The target is the crossover junction endodeoxyribonuclease RusA.

Target sequence: MQIKFFMPMIPPTVTHQEHKVMVRKGKPYFYEPAELKAARSKLLTSVGKHNPEVPLKGPIRLVTKWIWEKDGQGFEYKTTKPDTDNLIKLLKDCMTKVGFWEDDAQVASEITEKFYGDIPGIFVQVETL

Starting binder sequence: QTAEEAVKLLVKLFGNPAFIKDLLFGDREDTIISFADEDGEPTRLLREARAMTEEEFDEAVRRAQ

In silico complex, binder last:
Amino acid sequence: MQIKFFMPMIPPTVTHQEHKVMVRKGKPYFYEPAELKAARSKLLTSVGKHNPEVPLKGPIRLVTKWIWEKDGQGFEYKTTKPDTDNLIKLLKDCMTKVGFWEDDAQVASEITEKFYGDIPGIFVQVETL
Amino acid sequence: QTAEEAVKLLVKLFGNPAFIKDLLFGDREDTIISFADEDGEPTRLLREARAMTEEEFDEAVRRAQ
Repeated sequence: MQIKFFMPMIPPTVTHQEHKVMVRKGKPYFYEPAELKAARSKLLTSVGKHNPEVPLKGPIRLVTKWIWEKDGQGFEYKTTKPDTDNLIKLLKDCMTKVGFWEDDAQVASEITEKFYGDIPGIFVQVETL
Repeated sequence: QTAEEAVKLLVKLFGNPAFIKDLLFGDREDTIISFADEDGEPTRLLREARAMTEEEFDEAVRRAQ
């Protein structure tokens, strides 16, 4: 089974590695920045529009293409932050929560690409192997 | 005609016809291409372009370039 979709949006520029530390009464307290929380919520809502009726079974290949807007430049690879591993971790968390699969360990193959383009968004292809 | 016009706009907007083709056409019989109605013009253009066959899409891309 293969599912393909595109989510028009500005992809996140912050990821989970930007958790911050606050000290209260001598104890460290880790928290998620508001910008990251907002990005996670937006991704969660958007992927939830495309989830299958039944979670996918077996080994999964996940291919994603992330597109940021750049001033009239053609389609080209993005070679600056955020890092691909941080982006895909965030997206897989959201896809797990909305029921694309039972466990993201089922993703045995993943390809994540970053681009600049005129229409910002995230292309997603999910397939069972 | 409408699908061909959508392809011309998509090629200009995305700048990479292979990218669009990968989204619109699967190489498997059990491929689902999912569209969210509220996602606006990029999604509408993709939906319109999907009305073509893969061969018609390739021809439309050649004409747009």

All structures here are computed models, and the effects on binding are estimates that no experiment has tested.

## Mutant 1: two strand positions

I32→N + S34→T ranks far below the starting design, which remains the parent sequence. In the parent, both residues hydrogen-bond through their backbones to a target strand, while I32 packs against target M1 and S34 hydrogen-bonds to target H50. The mutant cannot be placed reliably. Greater polarity at 32 or a branched side chain at 34 could disturb the pairing, but their effects cannot be separated.

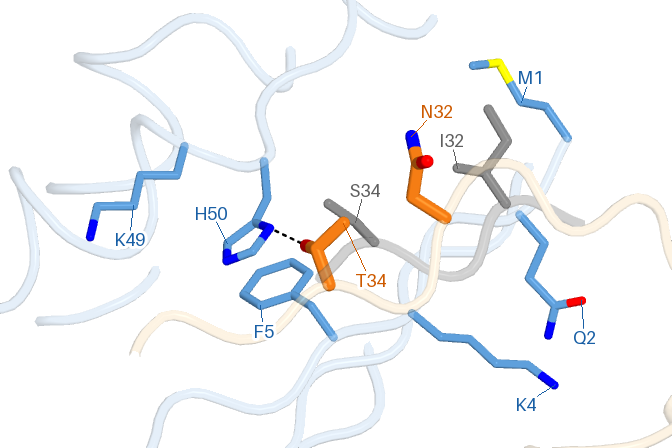
I32→N + S34→T near target M1, Q2, K4 and H50, with old side chains gray, new ones orange and target residues blue. Only one of the repeated predictions is pictured each time, with dashes for its possible hydrogen bonds; the description keeps to bonds found in a majority of the models.

## Mutant 2: second helix and loop

The calculation strongly disfavors L23→A + D39→T. Binder L23 rests against the aromatic target residues F5, F6 and F123, and binder D39 forms a salt bridge with target K49. No dependable binding mode emerges, plausibly because alanine covers less of the aromatic patch, threonine lacks the charge, or both.

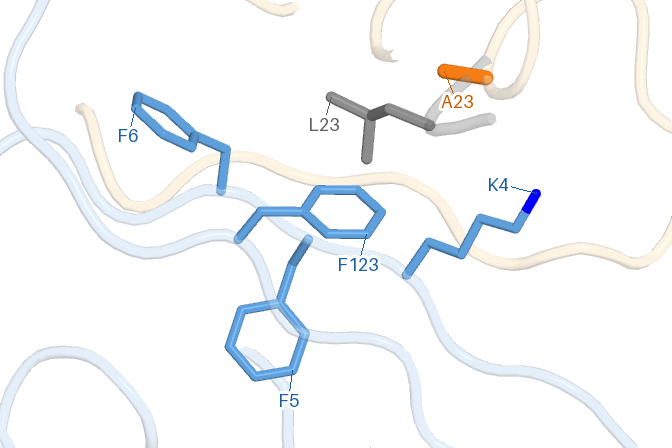
L23→A beside target F5, F6 and F123.

## Mutant 3: aspartate in the third helix

P42→D comes out far behind the parent sequence. The binder's proline lies against target I119, whereas the mutant's placement is uncertain. A carboxylate is probably costly to shield from water beside this nonpolar side chain.

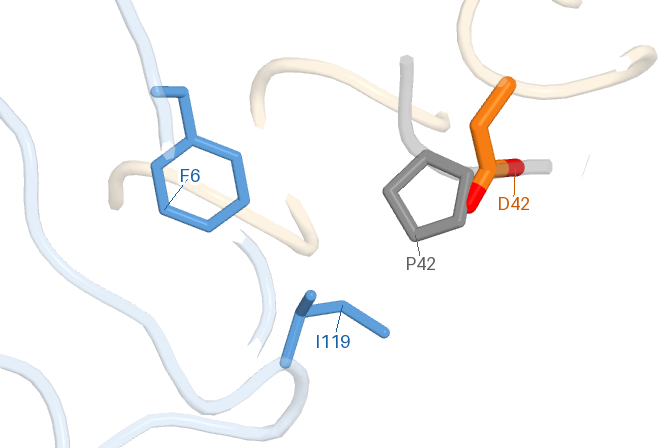
P42→D, overlaid on the parent pose, with target F6 and I119.

## Mutant 4: first helix and strand

F14→Y + I33→Q ranks much lower. In the parent, F14 contacts target F6 and I119, while I33 only grazes target K4. Both mutations add polarity, and glutamine is less suited to a strand than isoleucine, but without a reliable model of the pair, neither can be assigned the loss.

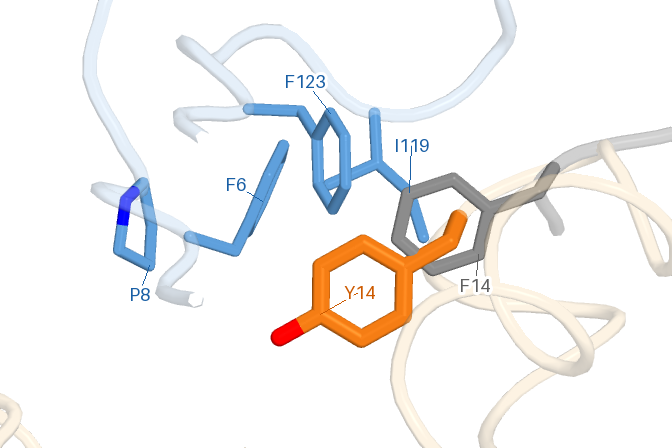
F14→Y among target F6, P8, I119 and F123.

## Mutant 5: loop and adjoining strand

G26→W + T31→H is heavily disfavored by the calculation. Binder G26 makes only marginal contact with target Q2 and K4, and binder T31 hydrogen-bonds to that same Q2. The mutant complex is poorly defined. Tryptophan may not fit a loop shaped around glycine, and histidine may not reproduce threonine's hydrogen bond.

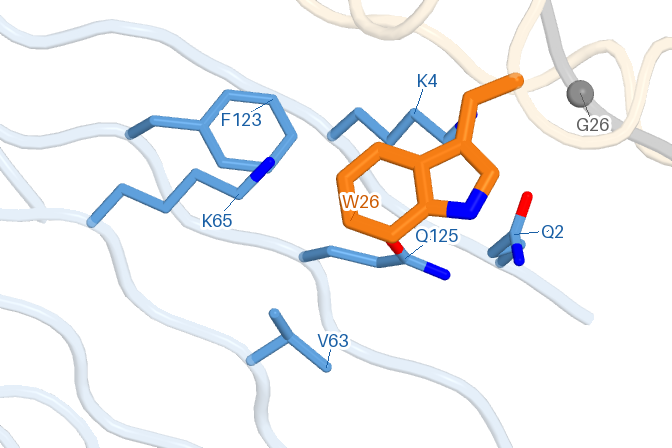
G26→W with target Q2, K4, K65, F123 and Q125.

## Mutant 6: moving an arginine

R28→L + I32→R comes out behind in the prediction. Both original residues touch target M1, and R28 also hydrogen-bonds to the backbone of target T128. A leucine side chain cannot make that bond, and arginine at 32 brings charge to a nonpolar contact. Either could matter, although the model offers no trustworthy arrangement to inspect.

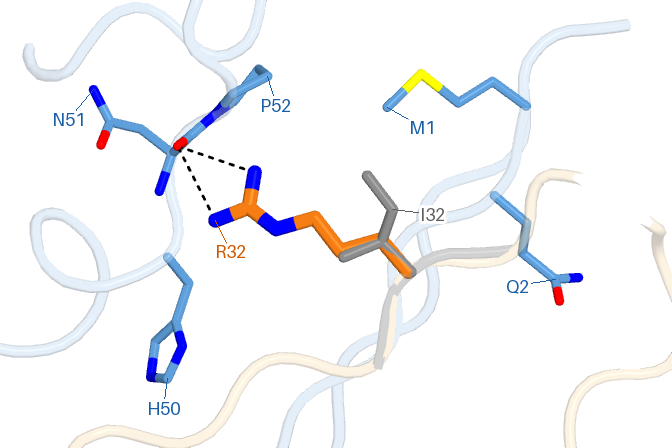
I32→R near target M1, Q2 and H50.

## Mutant 7: proline in the strand

With I32→P, the binder ranks far lower. The backbone of I32 pairs with target Q2 and K4. Proline has no amide hydrogen to donate and restricts the backbone's shape, so broken strand pairing is the likely reason that no convincing complex is predicted.

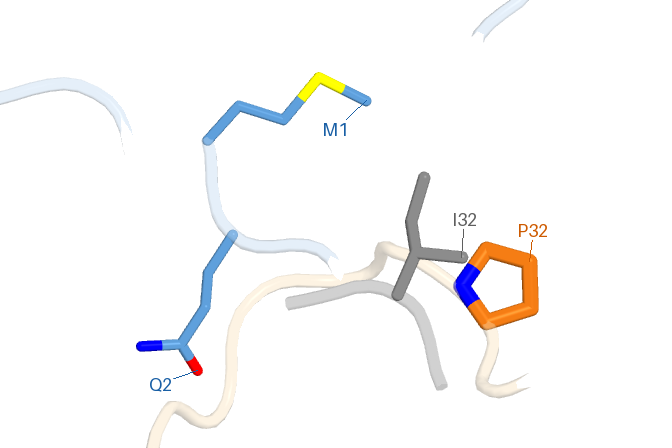
P32 of the I32→P mutant, overlaid on the parent pose, beside target M1 and Q2.

## Mutant 8: a longer acidic side chain

D39→E ranks about level with the parent sequence and is not carried forward. The aspartate touches target P8 and pairs with target K49, while the glutamate holds no consistent contact. These interactions therefore seem dispensable, perhaps because binder E38 also forms a salt bridge with that lysine.

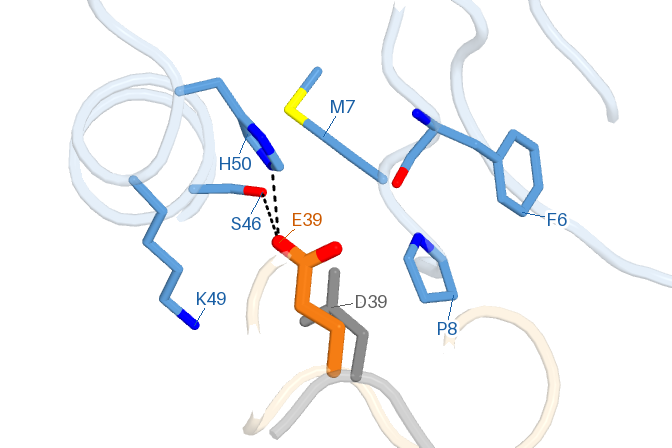
D39→E near target P8, K49 and H50.

## Mutant 9: valine and proline

The prediction places T31→V + D39→P far behind. Valine removes the hydroxyl of T31, a hydrogen-bond partner of target Q2, and proline removes the charge facing target K49. Since mutant 8 tolerates losing that salt bridge, the missing hydroxyl or a distorted loop is the likelier cause, though the mutant's position on the target is unresolved.

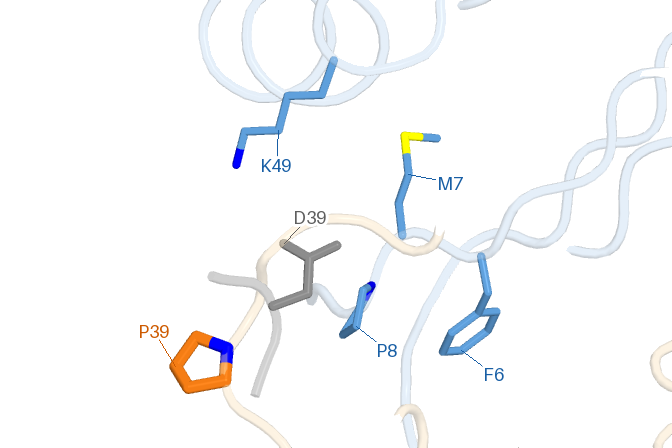
D39→P with target F6, M7, P8 and K49.

## Mutant 10: two smaller side chains

L13→S + I32→V leaves the ranking essentially unchanged, and the parent sequence is retained. Binder S13 still touches target I119 and adds a backbone hydrogen bond with target D118. Binder V32 loses target M1 but preserves the strand pairing, and binder D27 gains a hydrogen bond to target Q2. Gains and losses may offset each other, or the backbone at 32 may matter more than its packing.

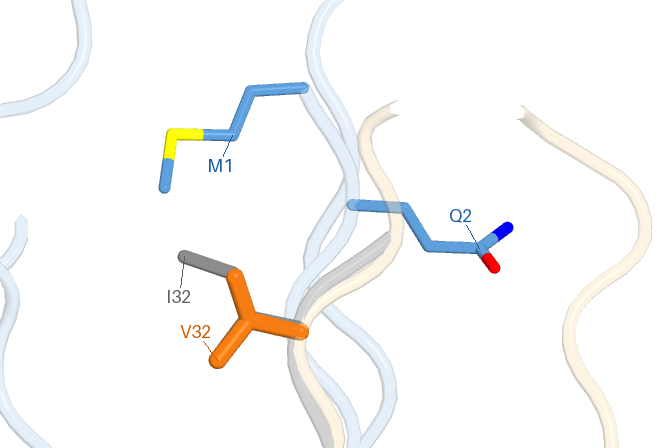
I32→V beside target M1 and Q2.

## Mutant 11: a ring in the second helix

L23→F is favored by the calculation and becomes the parent sequence. Like leucine, F23 contacts target F5 and F123, but it exchanges target F6 for packing and a backbone hydrogen bond with target K4. The larger, flat ring plausibly fits this aromatic surface better.

Elsewhere, binder F14, R28 and T31 gain contacts with target I67, E127 and K4, respectively. Binder D22 loses its salt bridge with target K65, and binder F25 its backbone hydrogen bond to target K4.

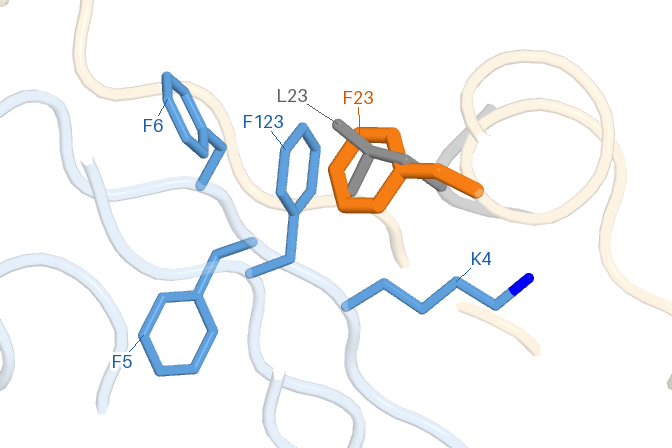
L23→F among target K4, F5, F6 and F123.

## Mutant 12: first and third helices

L13→A + T43→I ranks higher than the F23 parent, and both mutations are carried forward. Binder A13 keeps its contact with target I119 and adds a backbone hydrogen bond with target D118, as serine does, suggesting that a small residue allows a closer approach. Where T43 scarcely reaches target F6 and P8, I43 packs against both, as does neighboring binder P42.

Binder G26 also gains a hydrogen bond to target K4, while binder N16 and F19 lose contacts around target F75. Better coverage of nonpolar surface may contribute, but neither mutation is tested alone.

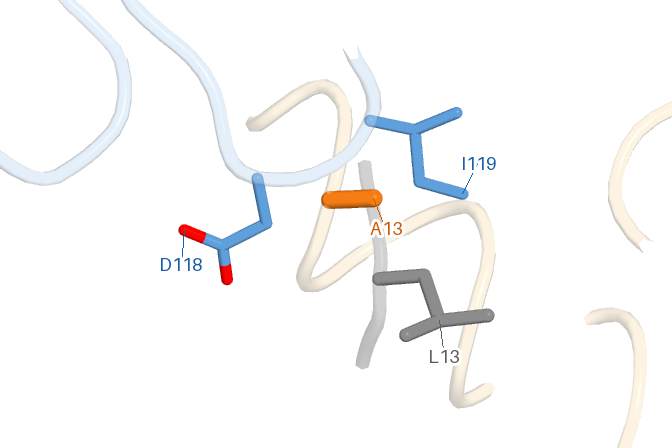
L13→A beside target D118 and I119.

## Mutant 13: a hydroxyl and an amide

F14→Y + D30→N comes out ahead and supplies the next parent sequence. Binder Y14 gives up target F6, retains target I67, F75, I119 and F123, and hydrogen-bonds to the I119 backbone. Binder N30 keeps its backbone pairing with target Q2 but loses target M1. Salt bridges from binder D27 to target K4 and binder R28 to target E127 disappear, and D27 now lies near the like-charged E127.

A satisfied tyrosine hydroxyl could explain the gain, although N30 may share in it. The contrast with mutant 4 suggests that I33→Q, or the earlier background, accounts for the loss there.

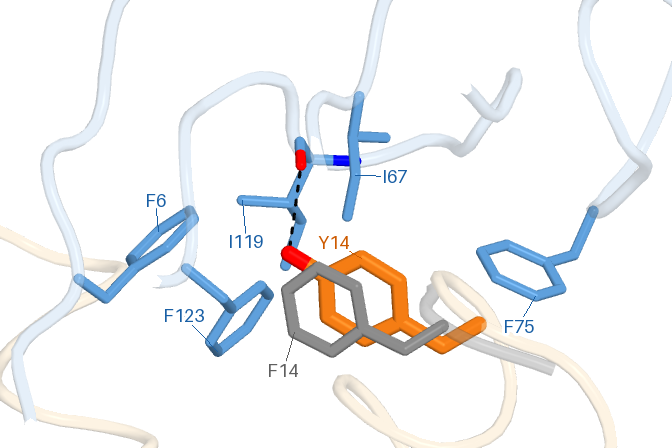
F14→Y among target F6, I67, F75, I119 and F123.

## Mutant 14: charge in the second helix

Against this parent, F19→R is strongly disfavored. Binder F19 sits among target K65, I67, F75 and F123, and the mutant has no well-defined placement. Arginine probably suits the site poorly because it brings a positive charge onto a largely hydrophobic surface, next to a lysine.

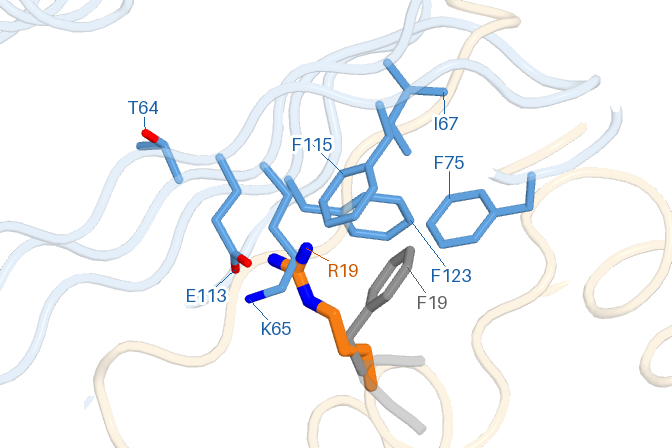
F19→R, overlaid on the parent pose, with target K65, I67, F75 and F123.

## Mutant 15: two hydrophobic exchanges

F23→M + I43→V falls far behind in the prediction. Binder M23 still contacts target K4, F5 and F123 and reaches target Q125, but the backbone hydrogen bonds from binder positions 23 and 26 to K4 are lost. The shorter V43 keeps target P8 and loses target F6. Hydrophobicity alone appears insufficient, though each mutation's share is unknown.

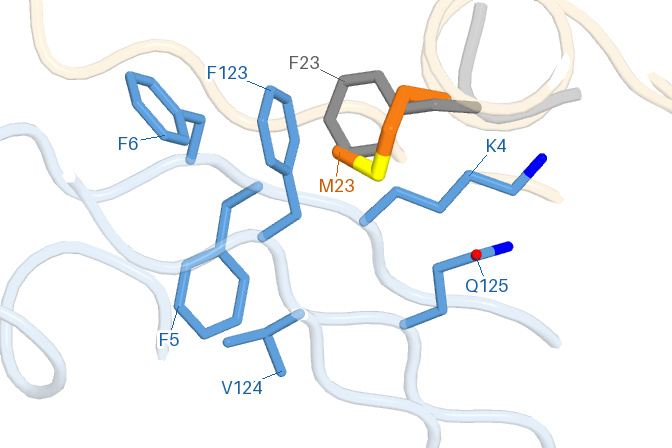
F23→M near target K4, F5, F123 and Q125.

## Mutant 16: tryptophan in the second helix

I20→W ranks much lower than the parent sequence. Isoleucine contacts target F123, whereas tryptophan contacts target F6. Although binder T31 regains a hydrogen bond to target Q2, binder Y14 loses target I67 and F75 and its bond to the target I119 backbone. The bulky indole seems to displace neighboring interactions.

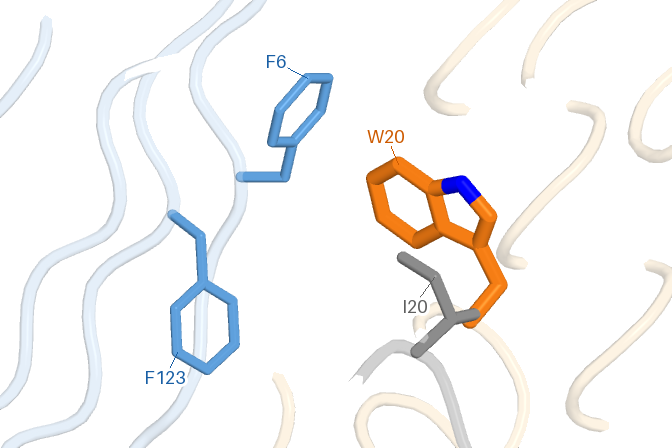
I20→W beside target F6 and F123.

## Mutant 17: tyrosine in the strand

The calculation is largely indifferent to I33→Y, which is not adopted. Both isoleucine and tyrosine lie against target K4, and the larger ring finds no additional partner.

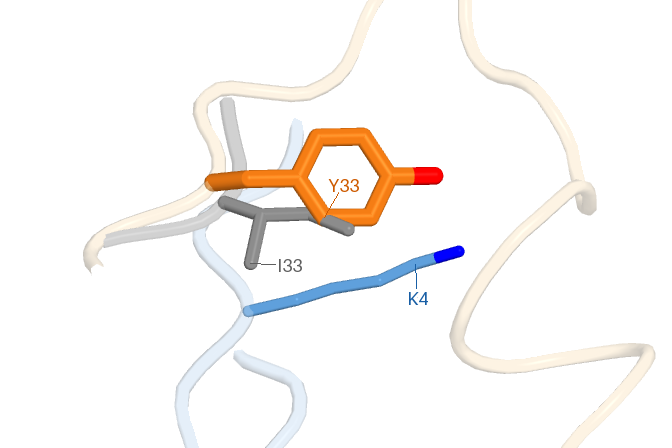
I33→Y beside target K4.

## The resulting design

The best design overall is mutant 13, which carries L13→A + F14→Y + L23→F + D30→N + T43→I. It ranks far above the starting design, and its interface is predicted with confidence.

Final binder sequence: QTAEEAVKLLVKAYGNPAFIKDFLFGDRENTIISFADEDGEPIRLLREARAMTEEEFDEAVRRAQ

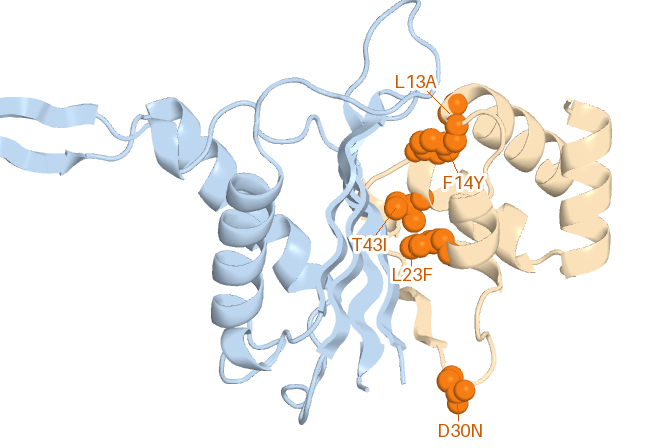
The final complex, with the target pale blue, the binder pale orange and side chains that differ from the start as orange spheres.

The predictions favor a binder whose backbone at positions 30, 32 and 34 pairs with target Q2 and K4. Isoleucine or valine suits 32, isoleucine or tyrosine suits 33, and serine at 34 reaches target H50. An acidic binder loop meets target K49, although the salt bridge from position 39 appears optional.

They also favor closely fitted nonpolar side chains across target F5, F6, P8, I67, F75, I119 and F123. On the binder, these are phenylalanine at 19 and 23, isoleucine at 20 and proline at 42. Paired mutations further support a small residue at 13, tyrosine at 14 and isoleucine at 43. The clearest things to avoid are proline at 32, arginine at 19, aspartate at 42 and tryptophan at 20, which suggests keeping the strand regular and the hydrophobic contact free of charge and excess bulk.